The target is a DUF2835 domain-containing protein from Simiduia.

Target sequence: MASVVVDLQIGPEALKTLYRGGAPVVVARALDGRRIRFPASHLRPYISAHGVAGRFCLEFDHNFRLTRFYPVDPQSHP

Starting antibody Fv, numbered sequentially along each chain: VH: EVQLQQSGAEVVRSGASVKLSCTASGFSITNFIMHWVKQRPEKGLEWIGWIDDGGNTNYVPKFQGKATMTADTSSNTAYLQLSSLTSEDTAVYYCNAQPQYISYGFLYWGQGTLVTVSA VL: DIVMTQSQKFMSTSVGDRVSITCKASQNVYNDVAWYQQKPGQSPKLMIYSASRRYTGVPDRFTGSGSGTDFTLTISNMQSEDLADYFCQQDNIETATFGAGTKLELK

In silico complex, binder last:
């Protein structure tokens, strides 16, 4: 029922460093100012030769479980 | 409805170990970061560390080797083991839960467990 | 290591007063600050998160403000049930640090 939007820009070398850490976690600042923390595994479908870049929406249920992670139009805003 | 229920007060001898439990009801500890906090009247609130649902942990340096956090998602229970107890370990210990993905601070708190270390 | 300093350990107040409790971080903590209320014999209770966001059920008279290093919890129209210890806390990626607390006392 809740959602946040984050802009990610992770270069290929930073992405490699991130994944060295076993169960790696991404920490980012959402557009509304809140800090978010999520498993890096959610990035896998969006990895390219240039790393990961884009605007993403994270959706949560009433039990704070992440239910969706998907890219959104970079010109969209909450 | 939402509750973190901690195990009962402990009186233990210096040099011994103790294992405290913290069982969640009304929510699953999956997708939460579980924290432990020590409170002594003269020292305020001291954060011990966190454990996430992937098994990652982080401890304040003074508690490394002293504290061991574990969790069992099948029983919905987090644990804190304290080893080599001294009088400095006499305190109330709180567990608390923080939603993993959005920073809400320490959202749910247990009622606390008093640990008393006797000589 | 990040230190959170609450310079006033005690504050005398009266019902109806406006009370401001301050907290200073030793380095930039952005808006990653929470405030907790603790009454005698009880566990702490989350009041404010992300510096200025009230948690569900927290009365409107509680307002959090600040960013960077300087943070304030303000209680407008103080009520008798607001007499408690108040702790600020930073919560970064790796650690959490609590202030020493400010105890509100009845004048």
């Amino acid at each position: 029922m809740a959602s946040v939007v984050v802009d990610l820009q992770i270069g290929p070398e930073a992405l490699k460093t991130l994944y060295r850490g076993g169960a790696p976690v991404v920490v980012a600042r959402a557009l509304d100012g809140r800090r978010i923390r999520f498993p890096a595994s959610h990035l896998r479908p969006y990895i390219s030769a240039h790393g990961v870049a884009g605007r993403f929406c994270l959706e949560f249920d009433h039990n704070f479980r992440l239910t969706r992670f998907y890219p959104v139009d970079p010109q969209s805003h909450p | 409805e939402v509750q973190l229920q901690q195990s009962g007060a402990e009186v233990v001898r210096s040099g011994a170990s103790v294992k405290l439990s913290c069982t969640a009801s009304g929510f699953s500890i999956t997708n939460f970061i579980m924290h432990w906090v020590k409170q002594r009247p003269e020292k305020g609130l001291e954060w011990i560390g966190w454990i996430d649902d992937g098994g990652n942990t982080n401890y304040v340096p003074k508690f490394q080797g002293k504290a061991t956090m574990t969790a069992d998602t099948s029983s919905n229970t987090a644990y804190l083991q304290l080893s080599s107890l001294t009088s400095e370990d006499t305190a109330v210990y709180y567990c608390n839960a923080q939603p993993q993905y959005i920073s809400y601070g320490f959202l749910y708190w247990g009622q606390g467990t008093l640990v008393t270390v006797s000589a | 290591d990040i230190v959170m300093t609450q310079s006033q350990k005690f504050m005398s107040t009266s019902v109806g007063d406006r009370v401001s409790i301050t907290c200073k971080a030793s380095q930039n903590v952005y808006n990653d600050v929470a405030w907790y209320q603790q009454k005698p014999g009880q566990s702490p209770k989350l009041m404010i998160y992300s510096a200025s966001r009230r948690y569900t059920g927290v009365p409107d008279r509680f307002t959090g403000s600040g960013s960077g290093t300087d943070f304030t919890l303000t209680i407008s129209n103080m009520q008798s049930e607001d007499l408690a210890d108040y702790f600020c806390q930073q919560d970064n990626i790796e650690t959490a640090t609590f202030g020493a607390g400010t105890k509100l006392e009845l004048k």

Nothing here has been measured: the structures and the binding outcomes alike are computed predictions.

## Variant 1: VH Asn31 and VL Asn31

Q: VH Asn31, in CDR-H1, grazes target Phe64 and Arg65. VL Asn31, in CDR-L1, hydrogen-bonds to target Arg29 and the backbone of Gly33. What happens with leucine in place of VH Asn31 and glycine in place of VL Asn31?

A: Predicted binding stays about level, and the parent sequence stands. The leucine rests against target Asn63 and Arg65, while the glycine makes no lasting contact. New packing may offset lost hydrogen bonds, or neither may matter much here.

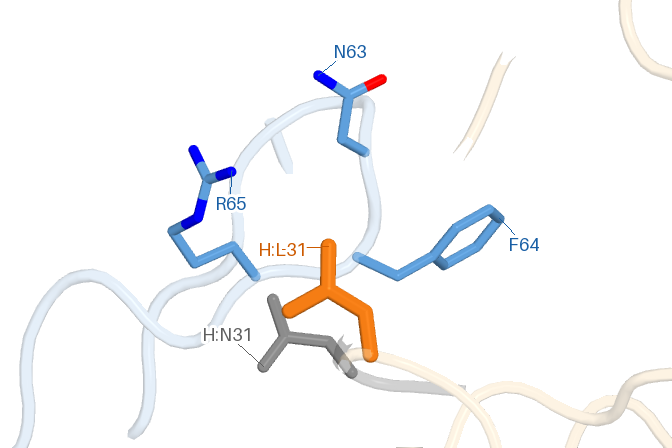
Leucine in place of VH Asn31 near target Asn63, Phe64 and Arg65, with the old side chain gray, the new one orange and target residues blue. Throughout, dashed lines are the polar contacts of just the one model drawn; the text follows the consensus of the predictions, so the two can differ.

## Variant 2: VL Tyr30 and Tyr49

Q: VL Tyr30, in CDR-L1, brushes target Arg29, and framework residue VL Tyr49 brushes target Arg34. What about glutamine in place of Tyr30 and asparagine in place of Tyr49?

A: This variant comes out ahead in the prediction and becomes the parent sequence. VL Gln30 still only skims Arg29, VL Asn49 has no persistent contact, and VH Gln100 loses its hydrogen bond to target Arg37. The contacts do not explain the gain, and neither mutation can take sole credit.

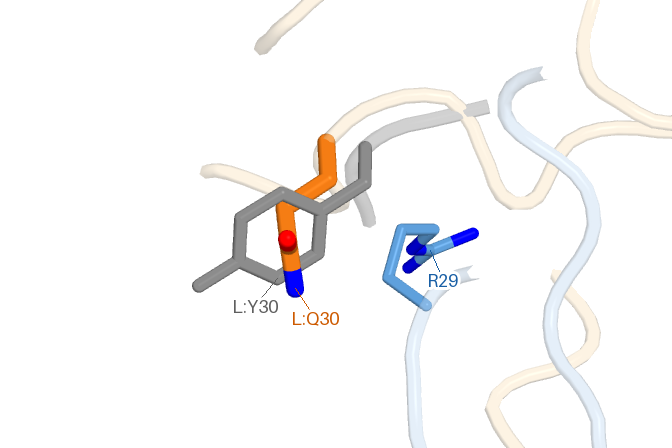
Glutamine in place of VL Tyr30, beside target Arg29.

## Variant 3: VL Asn31 and Ser50

Q: VL Asn31 hydrogen-bonds to target Arg29 and Gly33, while VL Ser50, in CDR-L2, hardly reaches target Gly33 and Arg34. How do serine in place of Asn31 and leucine in place of Ser50 fare?

A: Together they are predicted to diminish binding and are dropped. The leucine packs against Gly33 and Arg34, but the serine keeps no stable contact. Losing the hydrogen bonds may hurt, yet variant 1 tolerates that loss, so the bulkier leucine is also a suspect.

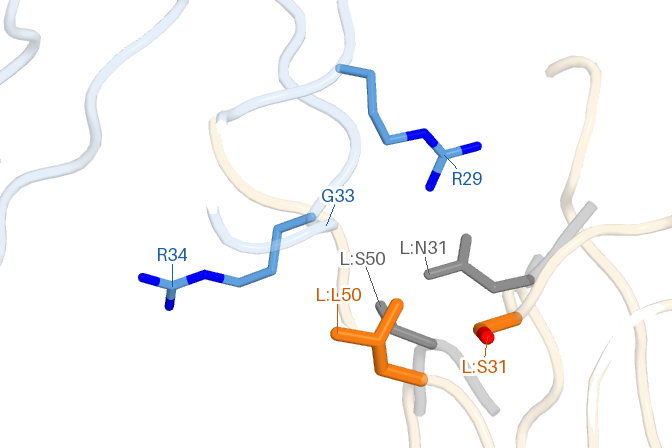
Leucine in place of VL Ser50 and serine in place of VL Asn31, with target Arg29, Gly33 and Arg34.

## Variant 4: VH Asn31

Q: In the current parent sequence, VH Asn31 lies against target Arg65. What does lysine in place of Asn31 do?

A: It comes out behind in the prediction and is not kept. The lysine packs against target Asn63 and brings its positive charge near Arg65. Repulsion is a likely cause, consistent with uncharged leucine being tolerated in variant 1.

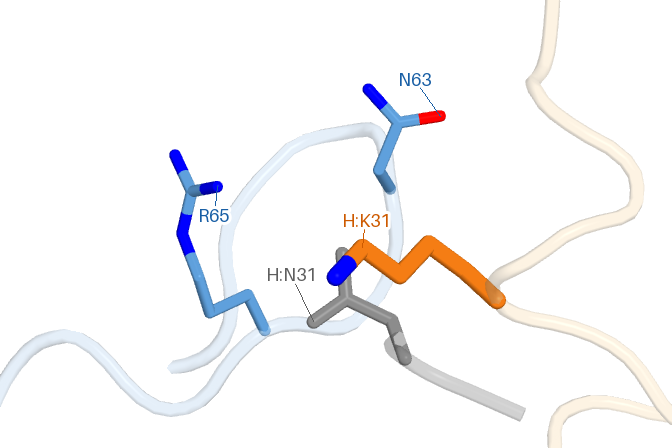
Lysine in place of VH Asn31, with target Asn63 and Arg65.

## Variant 5: VH Ser103 and VL Gln30

Q: VH Ser103, in CDR-H3, pairs backbone to backbone with target Arg35, packs against it and makes a further hydrogen bond to its backbone. VL Gln30 skims target Arg29. What follows from aspartate in place of Ser103 and glycine in place of Gln30?

A: The prediction hardly moves, so neither is adopted. The aspartate keeps the pairing and packing and trades the extra hydrogen bond for a salt bridge with Arg35. The glycine has no lasting contact, and VL Arg53 loses a salt bridge with target Asp32. Gains and losses may cancel.

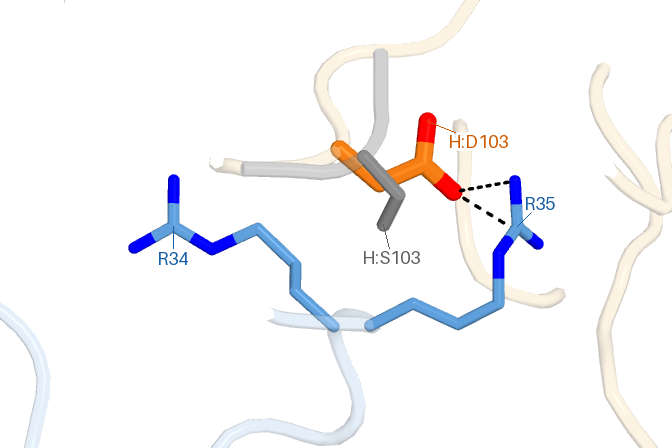
Aspartate in place of VH Ser103, with target Arg34 and Arg35.

## Variant 6: VL Asn31 and Ile93

Q: VL Asn31 hydrogen-bonds to target Arg29 and Gly33, and VL Ile93, in CDR-L3, leans on target Arg35. Suppose we put aspartate in place of Asn31 and threonine in place of Ile93?

A: The variant ties with the parent sequence in the prediction and is set aside. The aspartate only grazes Arg29, and the threonine only grazes Arg35. The contacts do not show why thinning them costs so little.

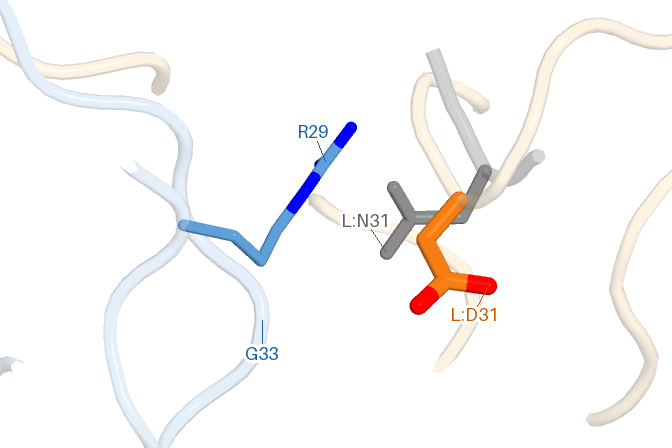
Aspartate in place of VL Asn31, with target Arg29 and Gly33.

## Variant 7: VH Leu107

Q: VH Leu107, in CDR-H3, packs against Phe64 in a target loop. What is the effect of isoleucine in place of Leu107?

A: Predicted binding is essentially unchanged, and leucine stays. Isoleucine also meets Phe64, suggesting that either branched hydrocarbon suits the aromatic ring.

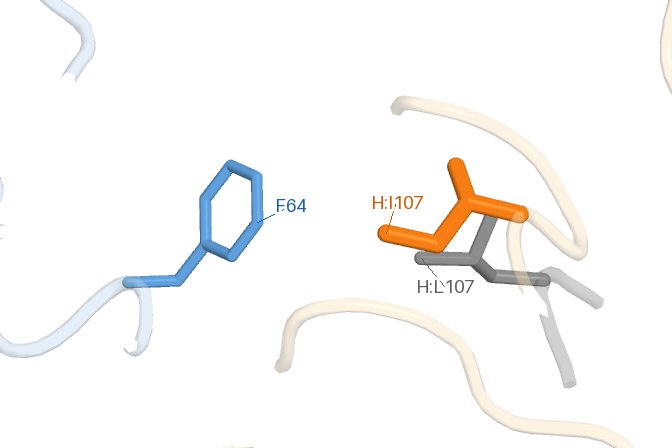
Isoleucine in place of VH Leu107, beside target Phe64.

## Variant 8: VH Pro99

Q: VH Pro99, early in CDR-H3, also sits against target Phe64. What happens with leucine in place of Pro99?

A: The mutation is predicted to diminish binding, so proline remains. Leucine still reaches Phe64, but VH Tyr104 and Leu107 lose their contact with it. Proline restricts the backbone, and it probably holds the loop in a shape that fits the target.

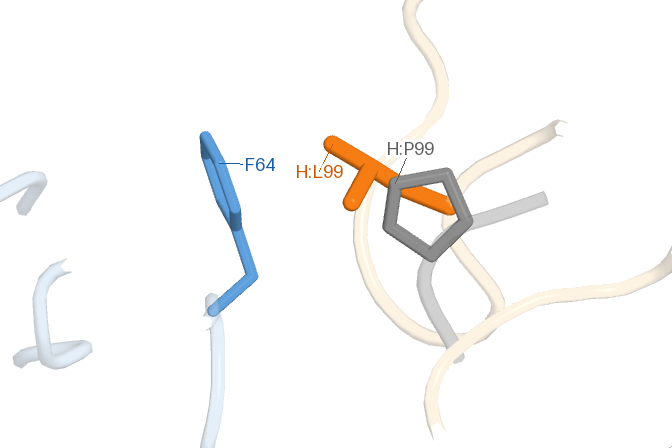
Leucine in place of VH Pro99, beside target Phe64.

## Variant 9: VH Tyr104

Q: VH Tyr104 is another CDR-H3 residue resting on target Phe64. Where does glycine in place of Tyr104 leave us?

A: About even in the prediction, with the parent sequence retained. Glycine makes no sustained contact, so the tyrosine ring seems dispensable, perhaps because other residues still cover Phe64.

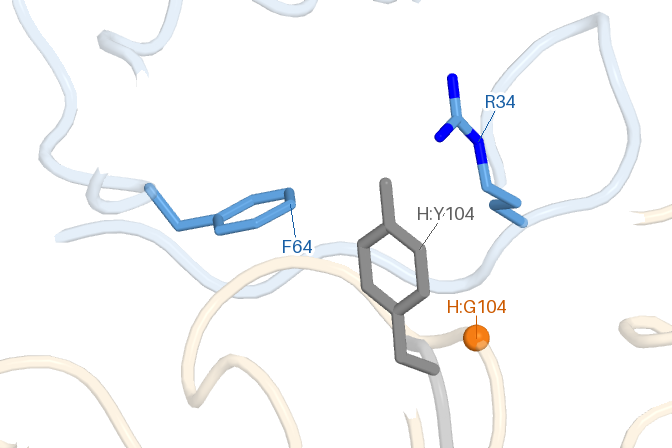
Glycine in place of VH Tyr104, with target Arg34 and Phe64.

## Variant 10: VL Asp32

Q: VL Asp32, in CDR-L1, forms salt bridges with target Arg29 and Arg35. How does tryptophan in place of VL Asp32 compare?

A: The prediction is a draw, and aspartate stays. Tryptophan packs against target Arg29, Arg34 and Arg35, while VL Asn31 loses its hydrogen bond to Arg29. Aromatic rings sit well against arginines, so broad packing may make up for the lost charge pairing.

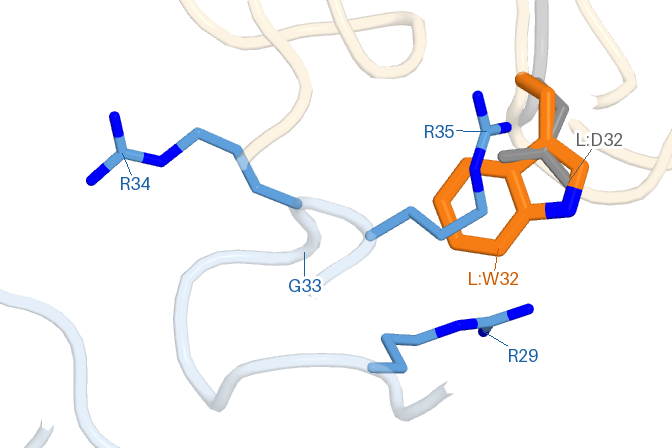
Tryptophan in place of VL Asp32, with target Arg29, Gly33, Arg34 and Arg35.

## Variant 11: VH Phe27 and Pro99

Q: VH Phe27, in CDR-H1, just reaches target Asn63, and VH Pro99 packs against target Phe64. What comes of glutamine in place of Phe27 and threonine in place of Pro99?

A: The pair comes out far behind in the prediction and is discarded. Both new residues touch Phe64, and VL Ile93 gains target Arg37, but VH Ser103 loses its extra hydrogen bond to the target Arg35 backbone. Losing proline may again disturb CDR-H3, though removing Phe27, which often supports CDR-H1, could contribute.

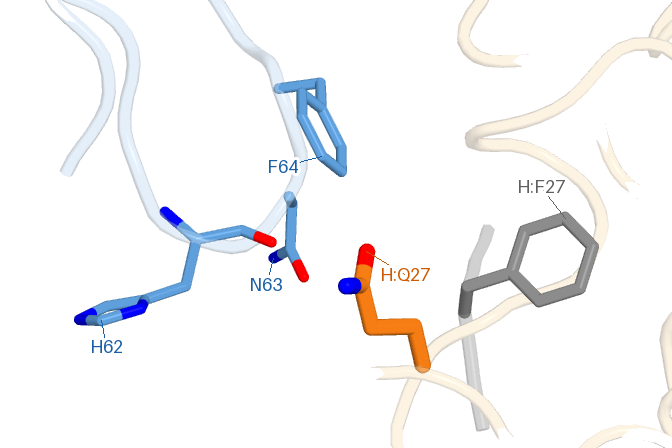
Glutamine in place of VH Phe27, with target His62, Asn63 and Phe64.

## Variant 12: VH Ser103

Q: VH Ser103 holds target Arg35 through backbone pairing, packing and that extra hydrogen bond. What about asparagine in place of Ser103?

A: This mutation is predicted to boost binding and joins the parent sequence. Asparagine keeps the pairing and packing but lacks the extra hydrogen bond. Its neutral amide may fit better beside Arg35, although the contacts reveal no clear reason.

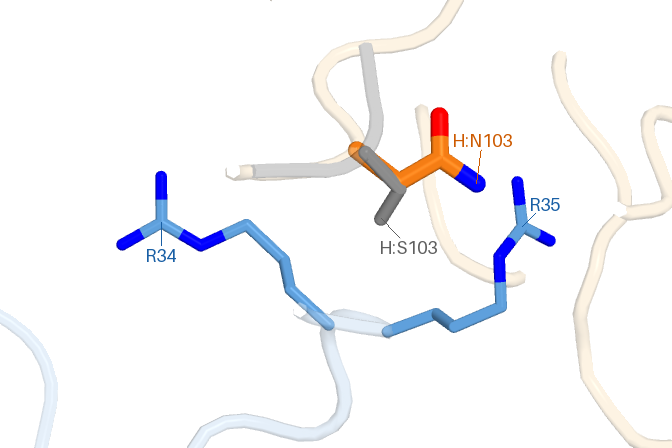
Asparagine in place of VH Ser103, with target Arg34 and Arg35.

## Variant 13: VH Gln100 and VL Asn49

Q: VH Gln100, in CDR-H3, now grazes target Arg37, and VL Asn49 grazes target Arg34. What happens with proline in place of Gln100 and tyrosine, the starting residue, in place of Asn49?

A: The variant comes out ahead in the prediction, and both mutations are carried forward. The proline packs against target Phe64, and the tyrosine lies against Arg34 and hydrogen-bonds to it. VH Tyr101 gains packing with target Phe38 and Leu66, and VL Arg53 with target Asp32. Meanwhile VH Ser28 and Thr30 lose backbone hydrogen bonds to target Asn63, and VH Asn31 leaves target Arg65. A stiffer CDR-H3 may seat better, but the two mutations' effects cannot be separated.

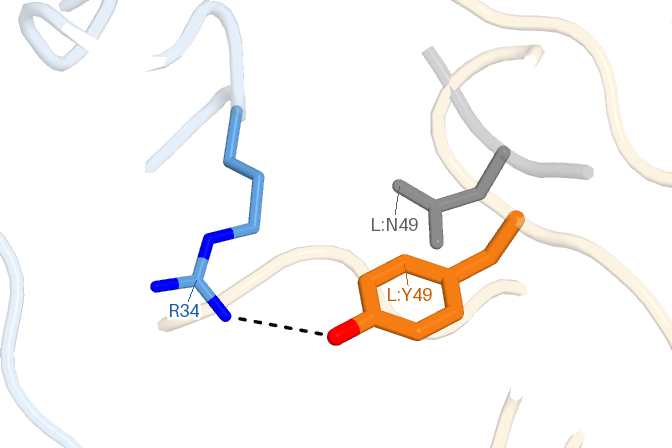
Tyrosine in place of VL Asn49, beside target Arg34.

## Variant 14: VH Tyr101

Q: VH Tyr101, in CDR-H3, pairs its backbone with target Arg37 and nestles among Phe38, Phe60, Arg65 and Leu66. What does lysine in place of Tyr101 bring?

A: It is predicted to diminish binding sharply and is rejected. Lysine keeps the pairing and touches target Arg37, Phe60 and Leu66, and VH Asn31 regains target Arg65. However, VH Pro100 loses target Phe64, VH Ile102 loses target Val4, and VL Tyr49 loses its hydrogen bond to target Arg34. A thin, positive side chain probably fits poorly in a hydrophobic patch bordered by arginines.

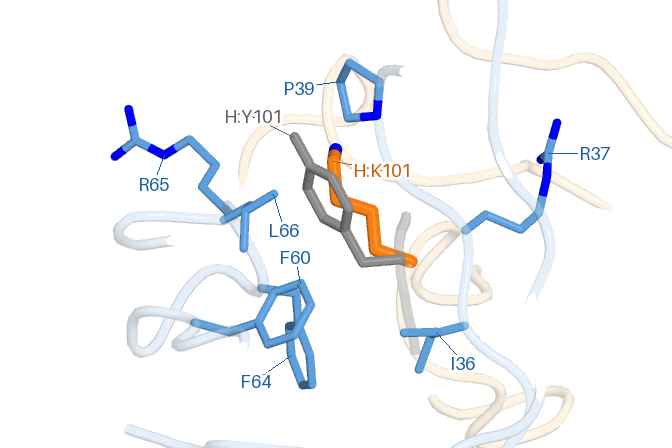
Lysine in place of VH Tyr101, with target Ile36, Arg37, Pro39, Phe60, Phe64, Arg65 and Leu66.

## Variant 15: VL Asn31

Q: VL Asn31 still hydrogen-bonds to target Arg29 and the Gly33 backbone. How does aspartate in place of Asn31 fare on its own in this parent sequence?

A: It comes out well behind in the prediction, so asparagine stays. The aspartate forms a salt bridge with Arg29, but the Gly33 bond disappears, VL Gln30 and VL Asp32 lose their bonds to Arg29, and VH Asn103 stops packing against target Arg35. New contacts from VH Tyr101, VH Ile102 and VL Arg53 do not compensate. The aspartate may compete with its neighbours for Arg29. Since variant 6 tolerates it, the penalty seems to depend on the surrounding sequence.

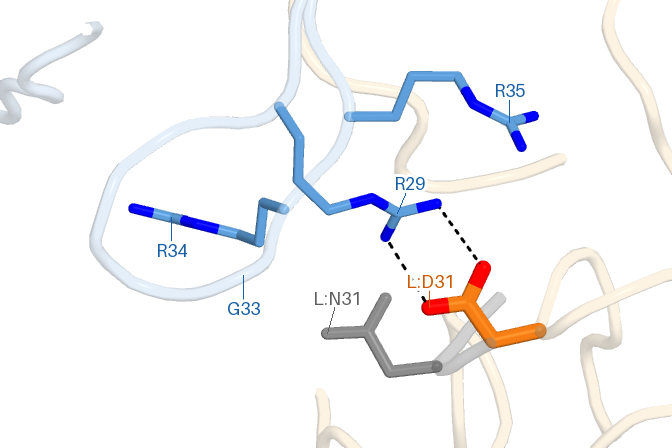
Aspartate in place of VL Asn31, with target Arg29, Gly33, Arg34 and Arg35.

## Variant 16: VH Asn103

Q: VH Asn103 pairs with the backbone of target Arg35 and packs against that residue. What is the result of glycine in place of Asn103?

A: The variant falls far behind in the prediction and is dropped. Its placement on the target is too uncertain to read contacts from. Serine, aspartate and asparagine all support the pairing, so glycine may leave this stretch too flexible.

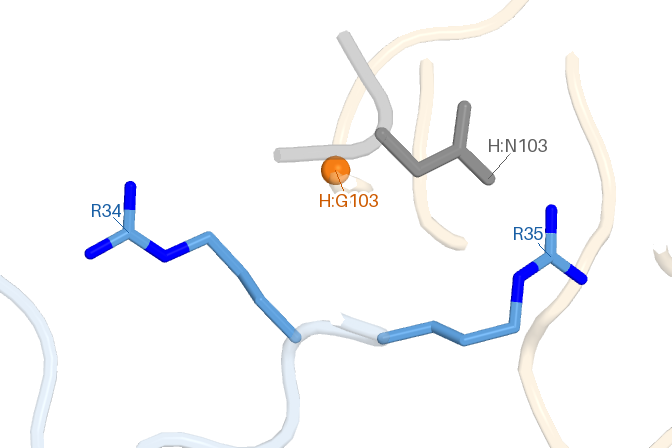
Glycine in place of VH Asn103, with target Arg34 and Arg35.

## Variant 17: VL Ile93

Q: VL Ile93 now makes no consistent contact with the target. What happens with leucine in place of Ile93?

A: Predicted binding holds about steady, and isoleucine stays. Leucine packs against target Val27, Arg35 and Arg37, but these contacts may be too peripheral to matter.

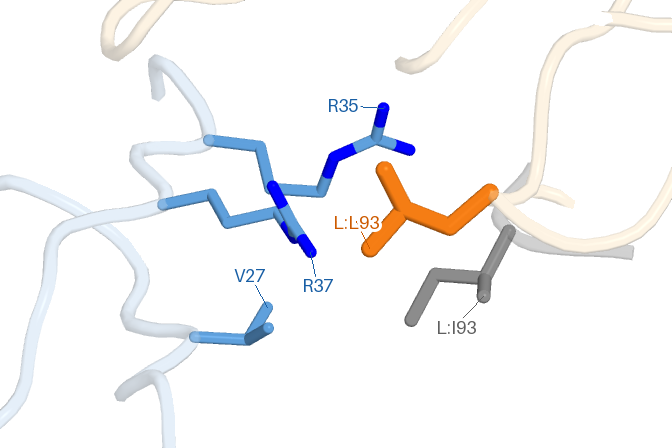
Leucine in place of VL Ile93, with target Val27, Arg35 and Arg37.

## Variant 18: VL Ile93

Q: Starting again from VL Ile93, with no firm target contact, what about valine in place of Ile93?

A: The prediction shows no real change, and the parent sequence stands. Valine touches target Val27 and Arg35. Together with the threonine and leucine variants, this suggests a permissive position.

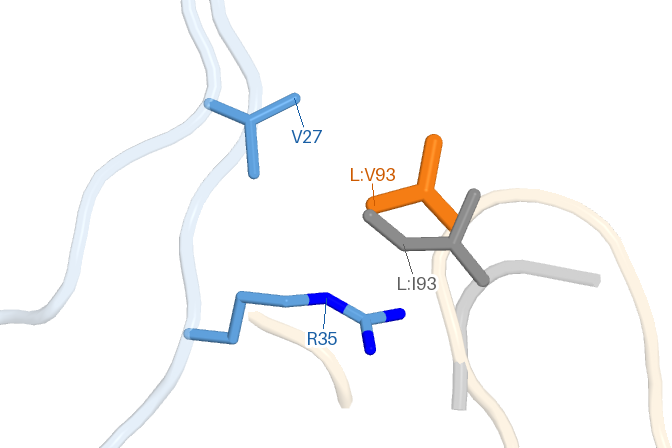
Valine in place of VL Ile93, with target Val27 and Arg35.

## What the target wants from a binder

The best design overall is variant 13: VH: EVQLQQSGAEVVRSGASVKLSCTASGFSITNFIMHWVKQRPEKGLEWIGWIDDGGNTNYVPKFQGKATMTADTSSNTAYLQLSSLTSEDTAVYYCNAQPPYINYGFLYWGQGTLVTVSA VL: DIVMTQSQKFMSTSVGDRVSITCKASQNVQNDVAWYQQKPGQSPKLMIYSASRRYTGVPDRFTGSGSGTDFTLTISNMQSEDLADYFCQQDNIETATFGAGTKLELK

It comes out far ahead of the start in the prediction, with a confidently modelled interface. It carries proline in place of VH Gln100, asparagine in place of VH Ser103 and glutamine in place of VL Tyr30.

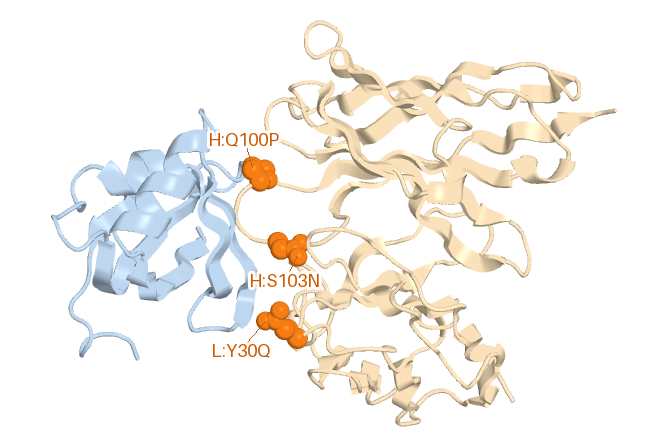
The whole final complex, with the target pale blue, the binder pale orange and side chains that differ from the start as orange spheres.

The predictions favor a CDR-H3 that pairs its backbone with the target strand at Arg35 and Arg37. They favor tyrosine at VH 101, set among target Phe38, Phe60 and Leu66, and a small polar side chain at VH 103, with asparagine the best tried. Target Phe64 is covered by nonpolar and aromatic residues. Among these, VH Pro99 appears important and VH Pro100 belongs to a favored pair of mutations, while VH 104 and 107 tolerate the changes tried.

Around target Arg29, Arg34 and Arg35, the favored design offers neutral hydrogen-bonding groups at VL Gln30, Asn31 and Tyr49, and aspartate at VL 32, where tryptophan does about as well. VL 93 has little predicted influence.

The predictions argue against lysine at VH 31 or 101, glycine at VH 103, replacing VH Pro99 and, in the final sequence, aspartate at VL 31. Even on this arginine-rich surface, a new salt bridge does not guarantee better predicted binding.